Researcher: How does the starting nanobody sit on its target, bacterial large ribosomal subunit protein uL29?

Target: MKAMKVEDIRKLAAEEIRTKIADARDEIMKLRFQQVTGQLTDPSRLKVLRRDIARMETILRETERAAMEGAK

Starting design: QVQLVESGGGSVQAGGSLRLSCVASGDTFRIRLYGWFRQAPGKEREGVAALNTASGSTYYADSVKGRFTVSLDNAKNTVYLQMNSLKPEDTALYYCAALAEYDGLGASDGWQWYWGQGTQVTVSA

Modelled complex:
Amino acid sequence: MKAMKVEDIRKLAAEEIRTKIADARDEIMKLRFQQVTGQLTDPSRLKVLRRDIARMETILRETERAAMEGAK
Amino acid sequence: QVQLVESGGGSVQAGGSLRLSCVASGDTFRIRLYGWFRQAPGKEREGVAALNTASGSTYYADSVKGRFTVSLDNAKNTVYLQMNSLKPEDTALYYCAALAEYDGLGASDGWQWYWGQGTQVTVSA
């Protein structure tokens, strides 16, 4: 599974971004559970998800900031 | 620091039910995941069930889906494993585990597992 691209994230509404962040956080916890018993076959997936969350959080802040600045 | 204490294990006939409890104490506000694991003699430890404390999402091993339910009472810092329709294959030492998130940036990625002592479940034919 490849990382999300910034350009694709920017196309999403803020609520969609929040939902995707929550989903990614859930998946990270499931993978950490699997990792304890060696069931996790692709440990790089954890890194990809963490980076995706960081990108989404950054874009969410930008989107919200732009909306507030535009209201003036 | 997190401490976990399991209880509720015992002996039961096949088809019976048991409810395991795990009381967490210490830095419980840091716990992001509770897990139940088990290990039978001569077998590898396996994940049984888990609960994400933020979302409430639950995860189950295929061998226990539909029979076991994990739940959390946040007010009591107690996670439960309700085990129904028990089979002799469910006989094992059951461990409660908790995954805590720390702000530290040391050698680890800021995550720490804590483990209980285990509680024995024995299911006779």

Modeller: It lies against a helical surface. Numbering each chain sequentially, binder L33, F37 and A50 surround target F33, while binder W113 and W115 cover target V36. In CDR2, N52, S55 and S57 hydrogen-bond to target D26. In CDR3, L99 and W111 rest against target R32, and D109 forms a salt bridge with it. All structures and binding effects here are computed, so they are plausible estimates rather than measurements.

Researcher: Would a candidate with S55R and W111L be preferred over the start?

Modeller: No, neither is predicted to bind better. Binder R55 trades serine's hydrogen bond for packing against target A22 and D26 and a salt bridge to D23. The smaller L111 only grazes target M29 and R32, which tryptophan covered. A gain and a loss may cancel, and the start remains the working design.

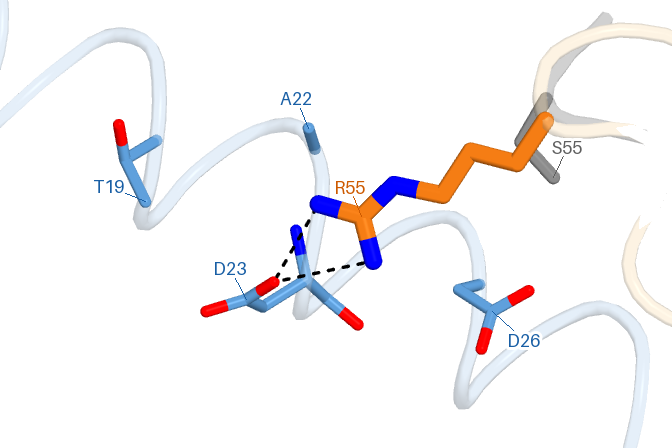
S55R near target T19, A22, D23 and D26, with the old side chain gray, the new one orange and target residues blue. Each close-up shows one of several predicted models, with close polar atoms joined by dashes; the text counts only contacts that most of the models share.

Researcher: Are N52L and W113F predicted to strengthen or weaken binding?

Modeller: To weaken it greatly. The original residues touch target D26 and V36, but this candidate has no reliable placement, so contacts cannot show which replacement is responsible.

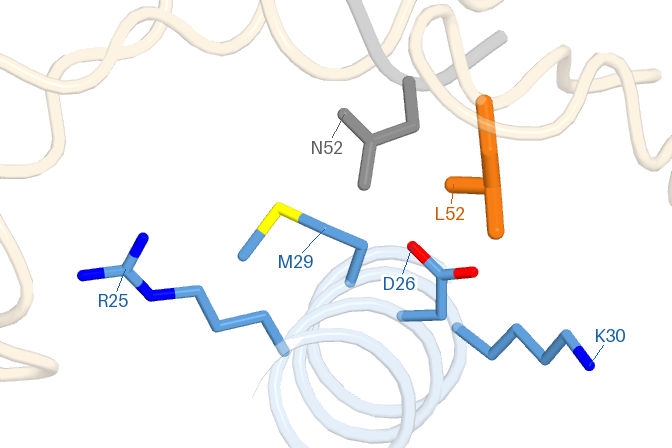
N52L near target R25, D26, M29 and K30.

Researcher: Would Y59F with W111I bind more weakly or more strongly?

Modeller: More strongly, by prediction, and both are kept. Without its hydroxyl, CDR2 residue 59 loses a hydrogen bond to the target D26 backbone, but retains K30 and adds M29. Binder I111 holds target R32 while releasing M29, and binder W113 gains target F33. Rearranged nonpolar packing may outweigh the lost bond.

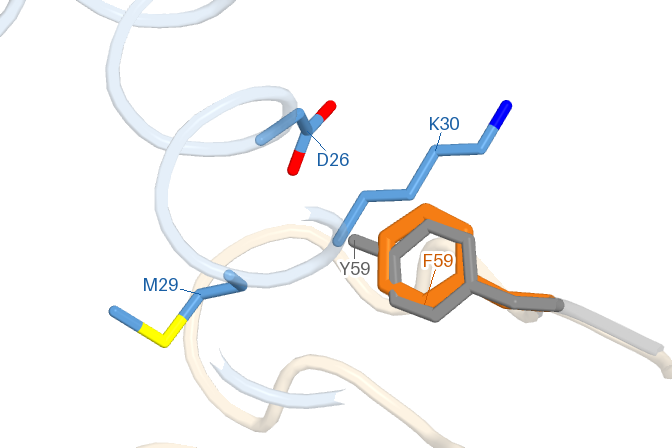
Y59F near target D26, M29 and K30.

Researcher: What is the verdict on S55Y with W113L?

Modeller: Unfavourable; predicted binding falls sharply. The replacements remove the serine bonded to target D26 and the broad ring covering target F33 and V36. Either could matter, but the new pose is too uncertain to interpret.

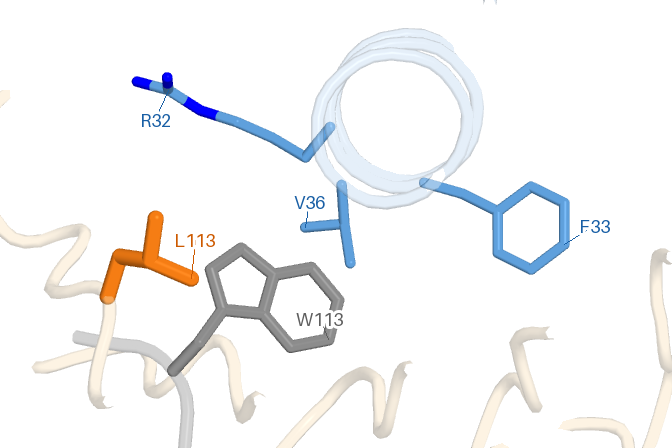
W113L near target R32, F33 and V36.

Researcher: Does F59M with L99Q help, hurt or make no difference?

Modeller: It hurts predicted binding badly. Binder F59 lay against target M29 and K30, and binder L99 against target R32. Flexible methionine and polar glutamine may fit there less well, though no dependable pose supports that inference.

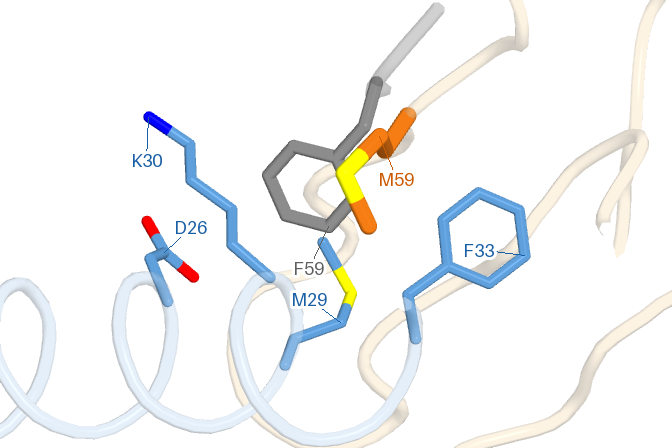
F59M near target D26, M29, K30 and F33.

Researcher: Would N52I with G106P be preferred over the working design?

Modeller: Yes, it is expected to bind better, and both carry forward. Binder I52 exchanges a hydrogen bond to target D26 for packing against D26 and M29, while binder F59 shifts from target M29 to F33. CDR3 residue 106 has no stable contact before or after. Better packing or a proline-stiffened loop could each contribute.

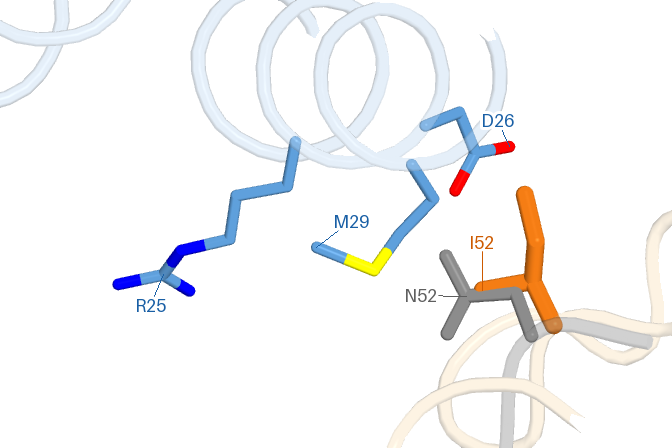
N52I near target R25, D26 and M29.

Researcher: Should S55R with F59I strengthen or weaken binding?

Modeller: It is predicted to strengthen it, so both join the working design. Where serine hydrogen-bonded to target D26, the long, positive R55 forms salt bridges with D23 and D26, lies against A22 and bonds to its backbone. Binder I59 retains target K30 and F33. Charge pairing is a plausible reason, but S55R gave no net gain alongside W111L, so context seems to matter.

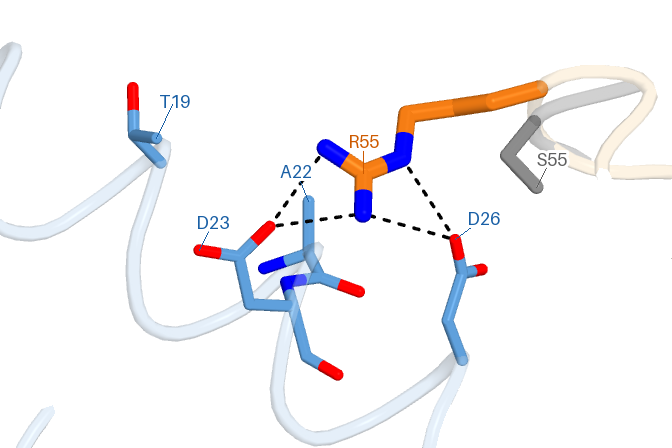
S55R near target T19, A22, D23 and D26.

Researcher: Would I59V with S108Y bind more weakly or more strongly?

Modeller: Probably neither; the predictions are roughly equal, and neither replacement is kept. The shorter valine still reaches target K30 and F33. In CDR3, S108 only brushed target R50, and tyrosine finds no lasting partner.

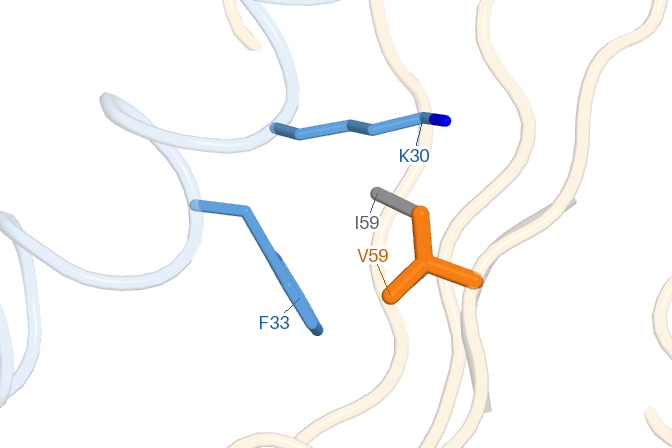
I59V near target K30 and F33.

Researcher: What verdict would you give A50I with D109A?

Modeller: Unfavourable; modelled binding drops steeply. In CDR2, I50 still touches target F33, but binder L33 and I59 lose that ring, and binder L99 loses target M29. The added bulk may wedge the surfaces apart. Alanine also removes a negative charge lightly touching target R32 and R50, so either replacement could contribute.

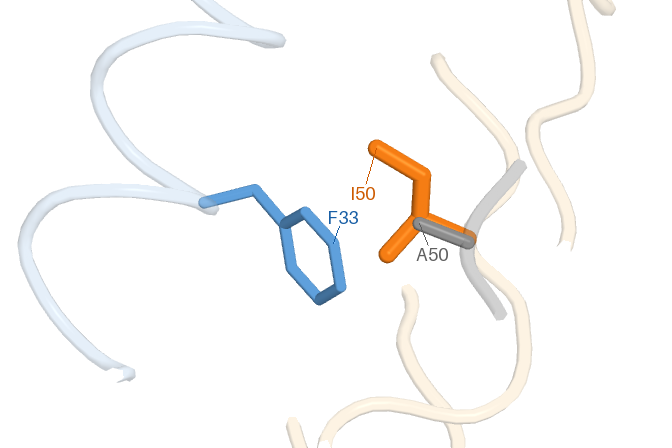
A50I near target F33.

Researcher: How do you rate S57N with S108Y: helpful, harmful or neutral?

Modeller: Neutral in the predictions, so the working design stands. Asparagine preserves serine's hydrogen bond to target D26, while tyrosine gives up only a faint contact with target R50.

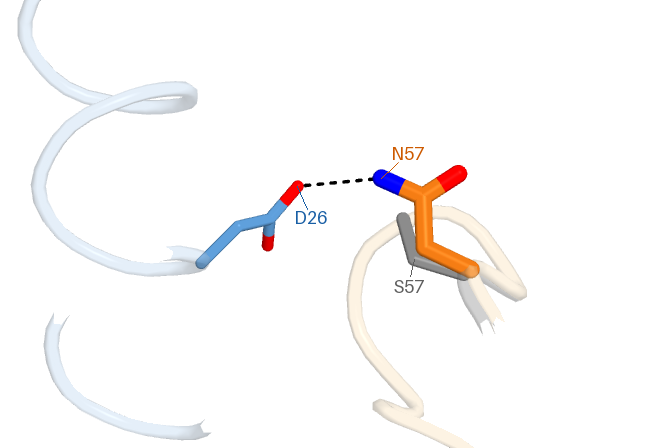
S57N near target D26.

Researcher: Would A100V with S108Y be preferred?

Modeller: No, neither this candidate nor the working design has a predicted edge. CDR3 residue 100 makes no persistent contact in either form, and Y108 merely skims target R32 and R50, much as serine skimmed R50.

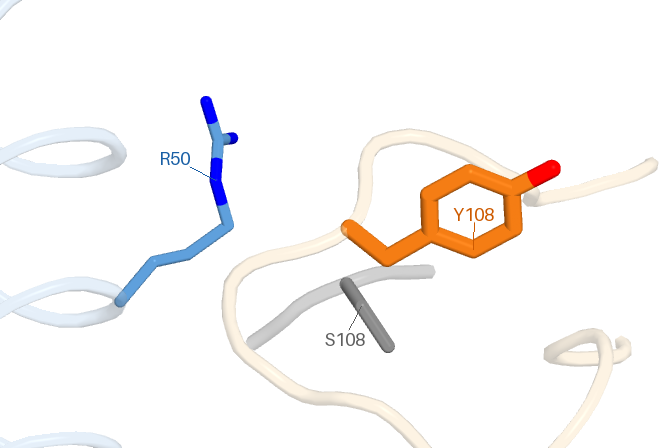
S108Y near target R50.

Researcher: Are E101V and S108L expected to strengthen or weaken binding?

Modeller: Neither; predicted binding stays about the same, and both are set aside. CDR3 residue 101 loses a marginal contact with target M29, and L108 only grazes target R32 and R50. Extra hydrophobicity seems to have little to bury itself against here.

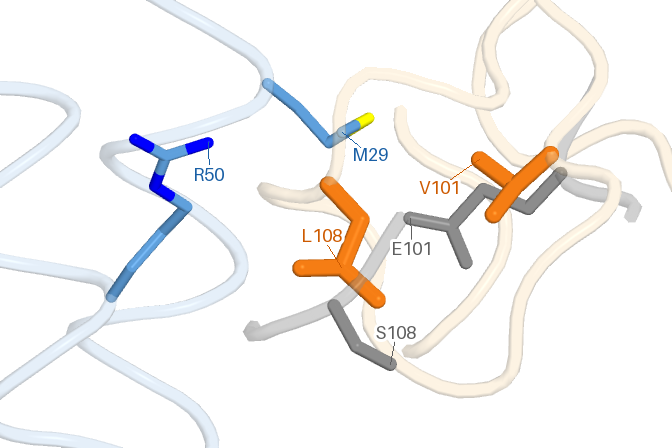
S108L and E101V with target M29 and R50.

Researcher: Would R55G with P106E bind more weakly or more strongly?

Modeller: More weakly, the prediction suggests. Glycine loses all of arginine's contacts with target A22, D23 and D26, which may explain the decline. Binder residue 106 swaps a glancing contact with target R25 for one with R50, and losing proline could also loosen the loop.

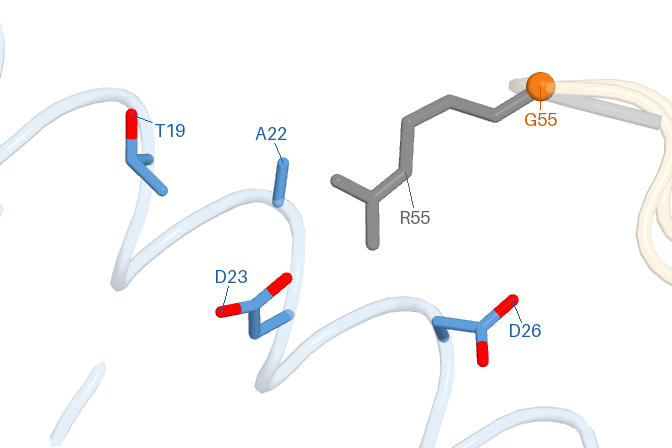
R55G near target T19, A22, D23 and D26.

Researcher: What is your verdict on R55L with L99V?

Modeller: Unfavourable; computed binding goes far down. Binder L55 rests against target A22 and D26 but cannot form salt bridges. The shorter V99 keeps target M29 and loses R32. Both lost charge and lost reach may count.

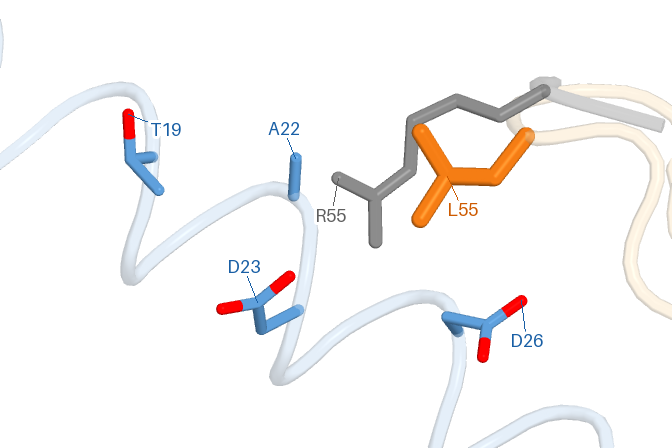
R55L near target T19, A22, D23 and D26.

Researcher: Does I59F with L99R help, hurt or leave things level?

Modeller: It is predicted to hurt greatly. Binder F59 keeps target K30 and F33. R99 still meets target M29 and R32, but brings positive charge beside that arginine, which binder I111 stops packing against. Repulsion is the likelier cause, since earlier working designs accommodate F59.

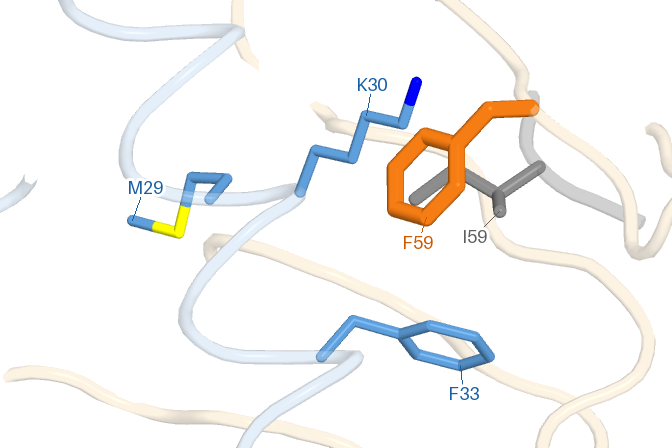
I59F near target M29, K30 and F33.

Researcher: Would R55W with D109E be preferred?

Modeller: No, the working design is predicted to bind far better. Tryptophan still lies against target A22, but loses the backbone hydrogen bond and the salt bridges to D23 and D26. Binder E109, like aspartate, hardly reaches target R32 and R50. That points toward the lost arginine without isolating it.

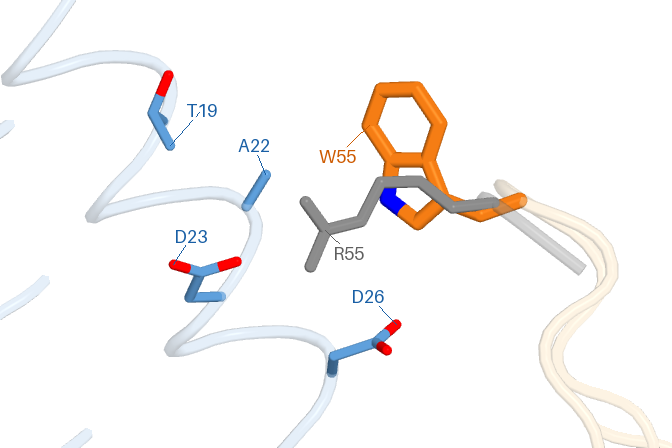
R55W near target T19, A22, D23 and D26.

Researcher: Should L105H with A107D strengthen or weaken binding?

Modeller: Neither; modelled binding is about level, and the pair is not kept. CDR3 residue 105 has no regular partner either way. Binder A107 lay against target R50, whereas aspartate makes no stable contact despite its complementary charge, so that packing appears dispensable.

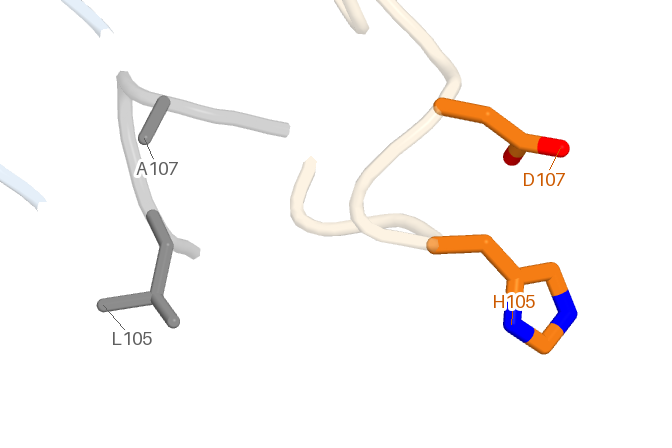
A107D and L105H, with the old binder laid onto the new pose and no target residue close enough to draw.

Researcher: Which design comes out best overall?

Modeller: The one carrying N52I, S55R, Y59I, G106P and W111I. It is predicted to bind far better than the start, with a confidently modelled interface.

Final design: QVQLVESGGGSVQAGGSLRLSCVASGDTFRIRLYGWFRQAPGKEREGVAALITARGSTIYADSVKGRFTVSLDNAKNTVYLQMNSLKPEDTALYYCAALAEYDGLPASDGIQWYWGQGTQVTVSA

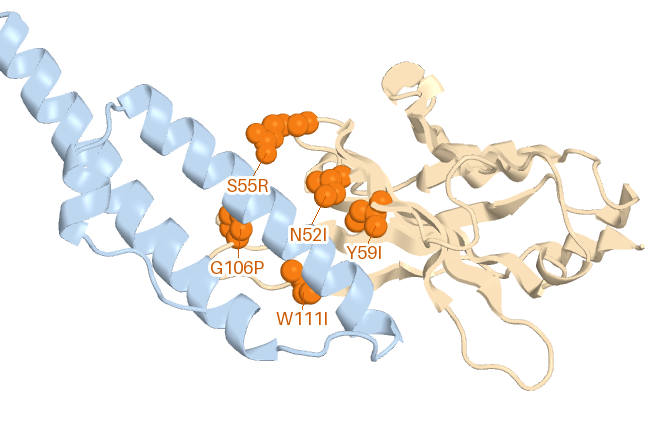
The final complex, with the target pale blue, the binder pale orange and side chains that differ from the start as orange spheres.

Researcher: What does this target want from a binder?

Modeller: The predictions favour a close-fitting nonpolar surface over target M29, F33 and V36, supplied by binder L33, F37, a small A50, I52, isoleucine or valine at 59, W113 and W115. Beside it, they favour binder R55 pairing with target D23 and D26, and serine or asparagine at 57 bonding to D26. Against target R32, they favour uncharged L99 and I111.

Because replacements come in pairs, the cautions are inferences: avoid enlarging binder A50, shrinking W113, removing R55's charge, or making residue 99 shorter, polar or positive. Both candidates altering binder D109 also fare poorly, while the replacements at peripheral positions 100, 101, 105, 107 and 108 bring no predicted gain.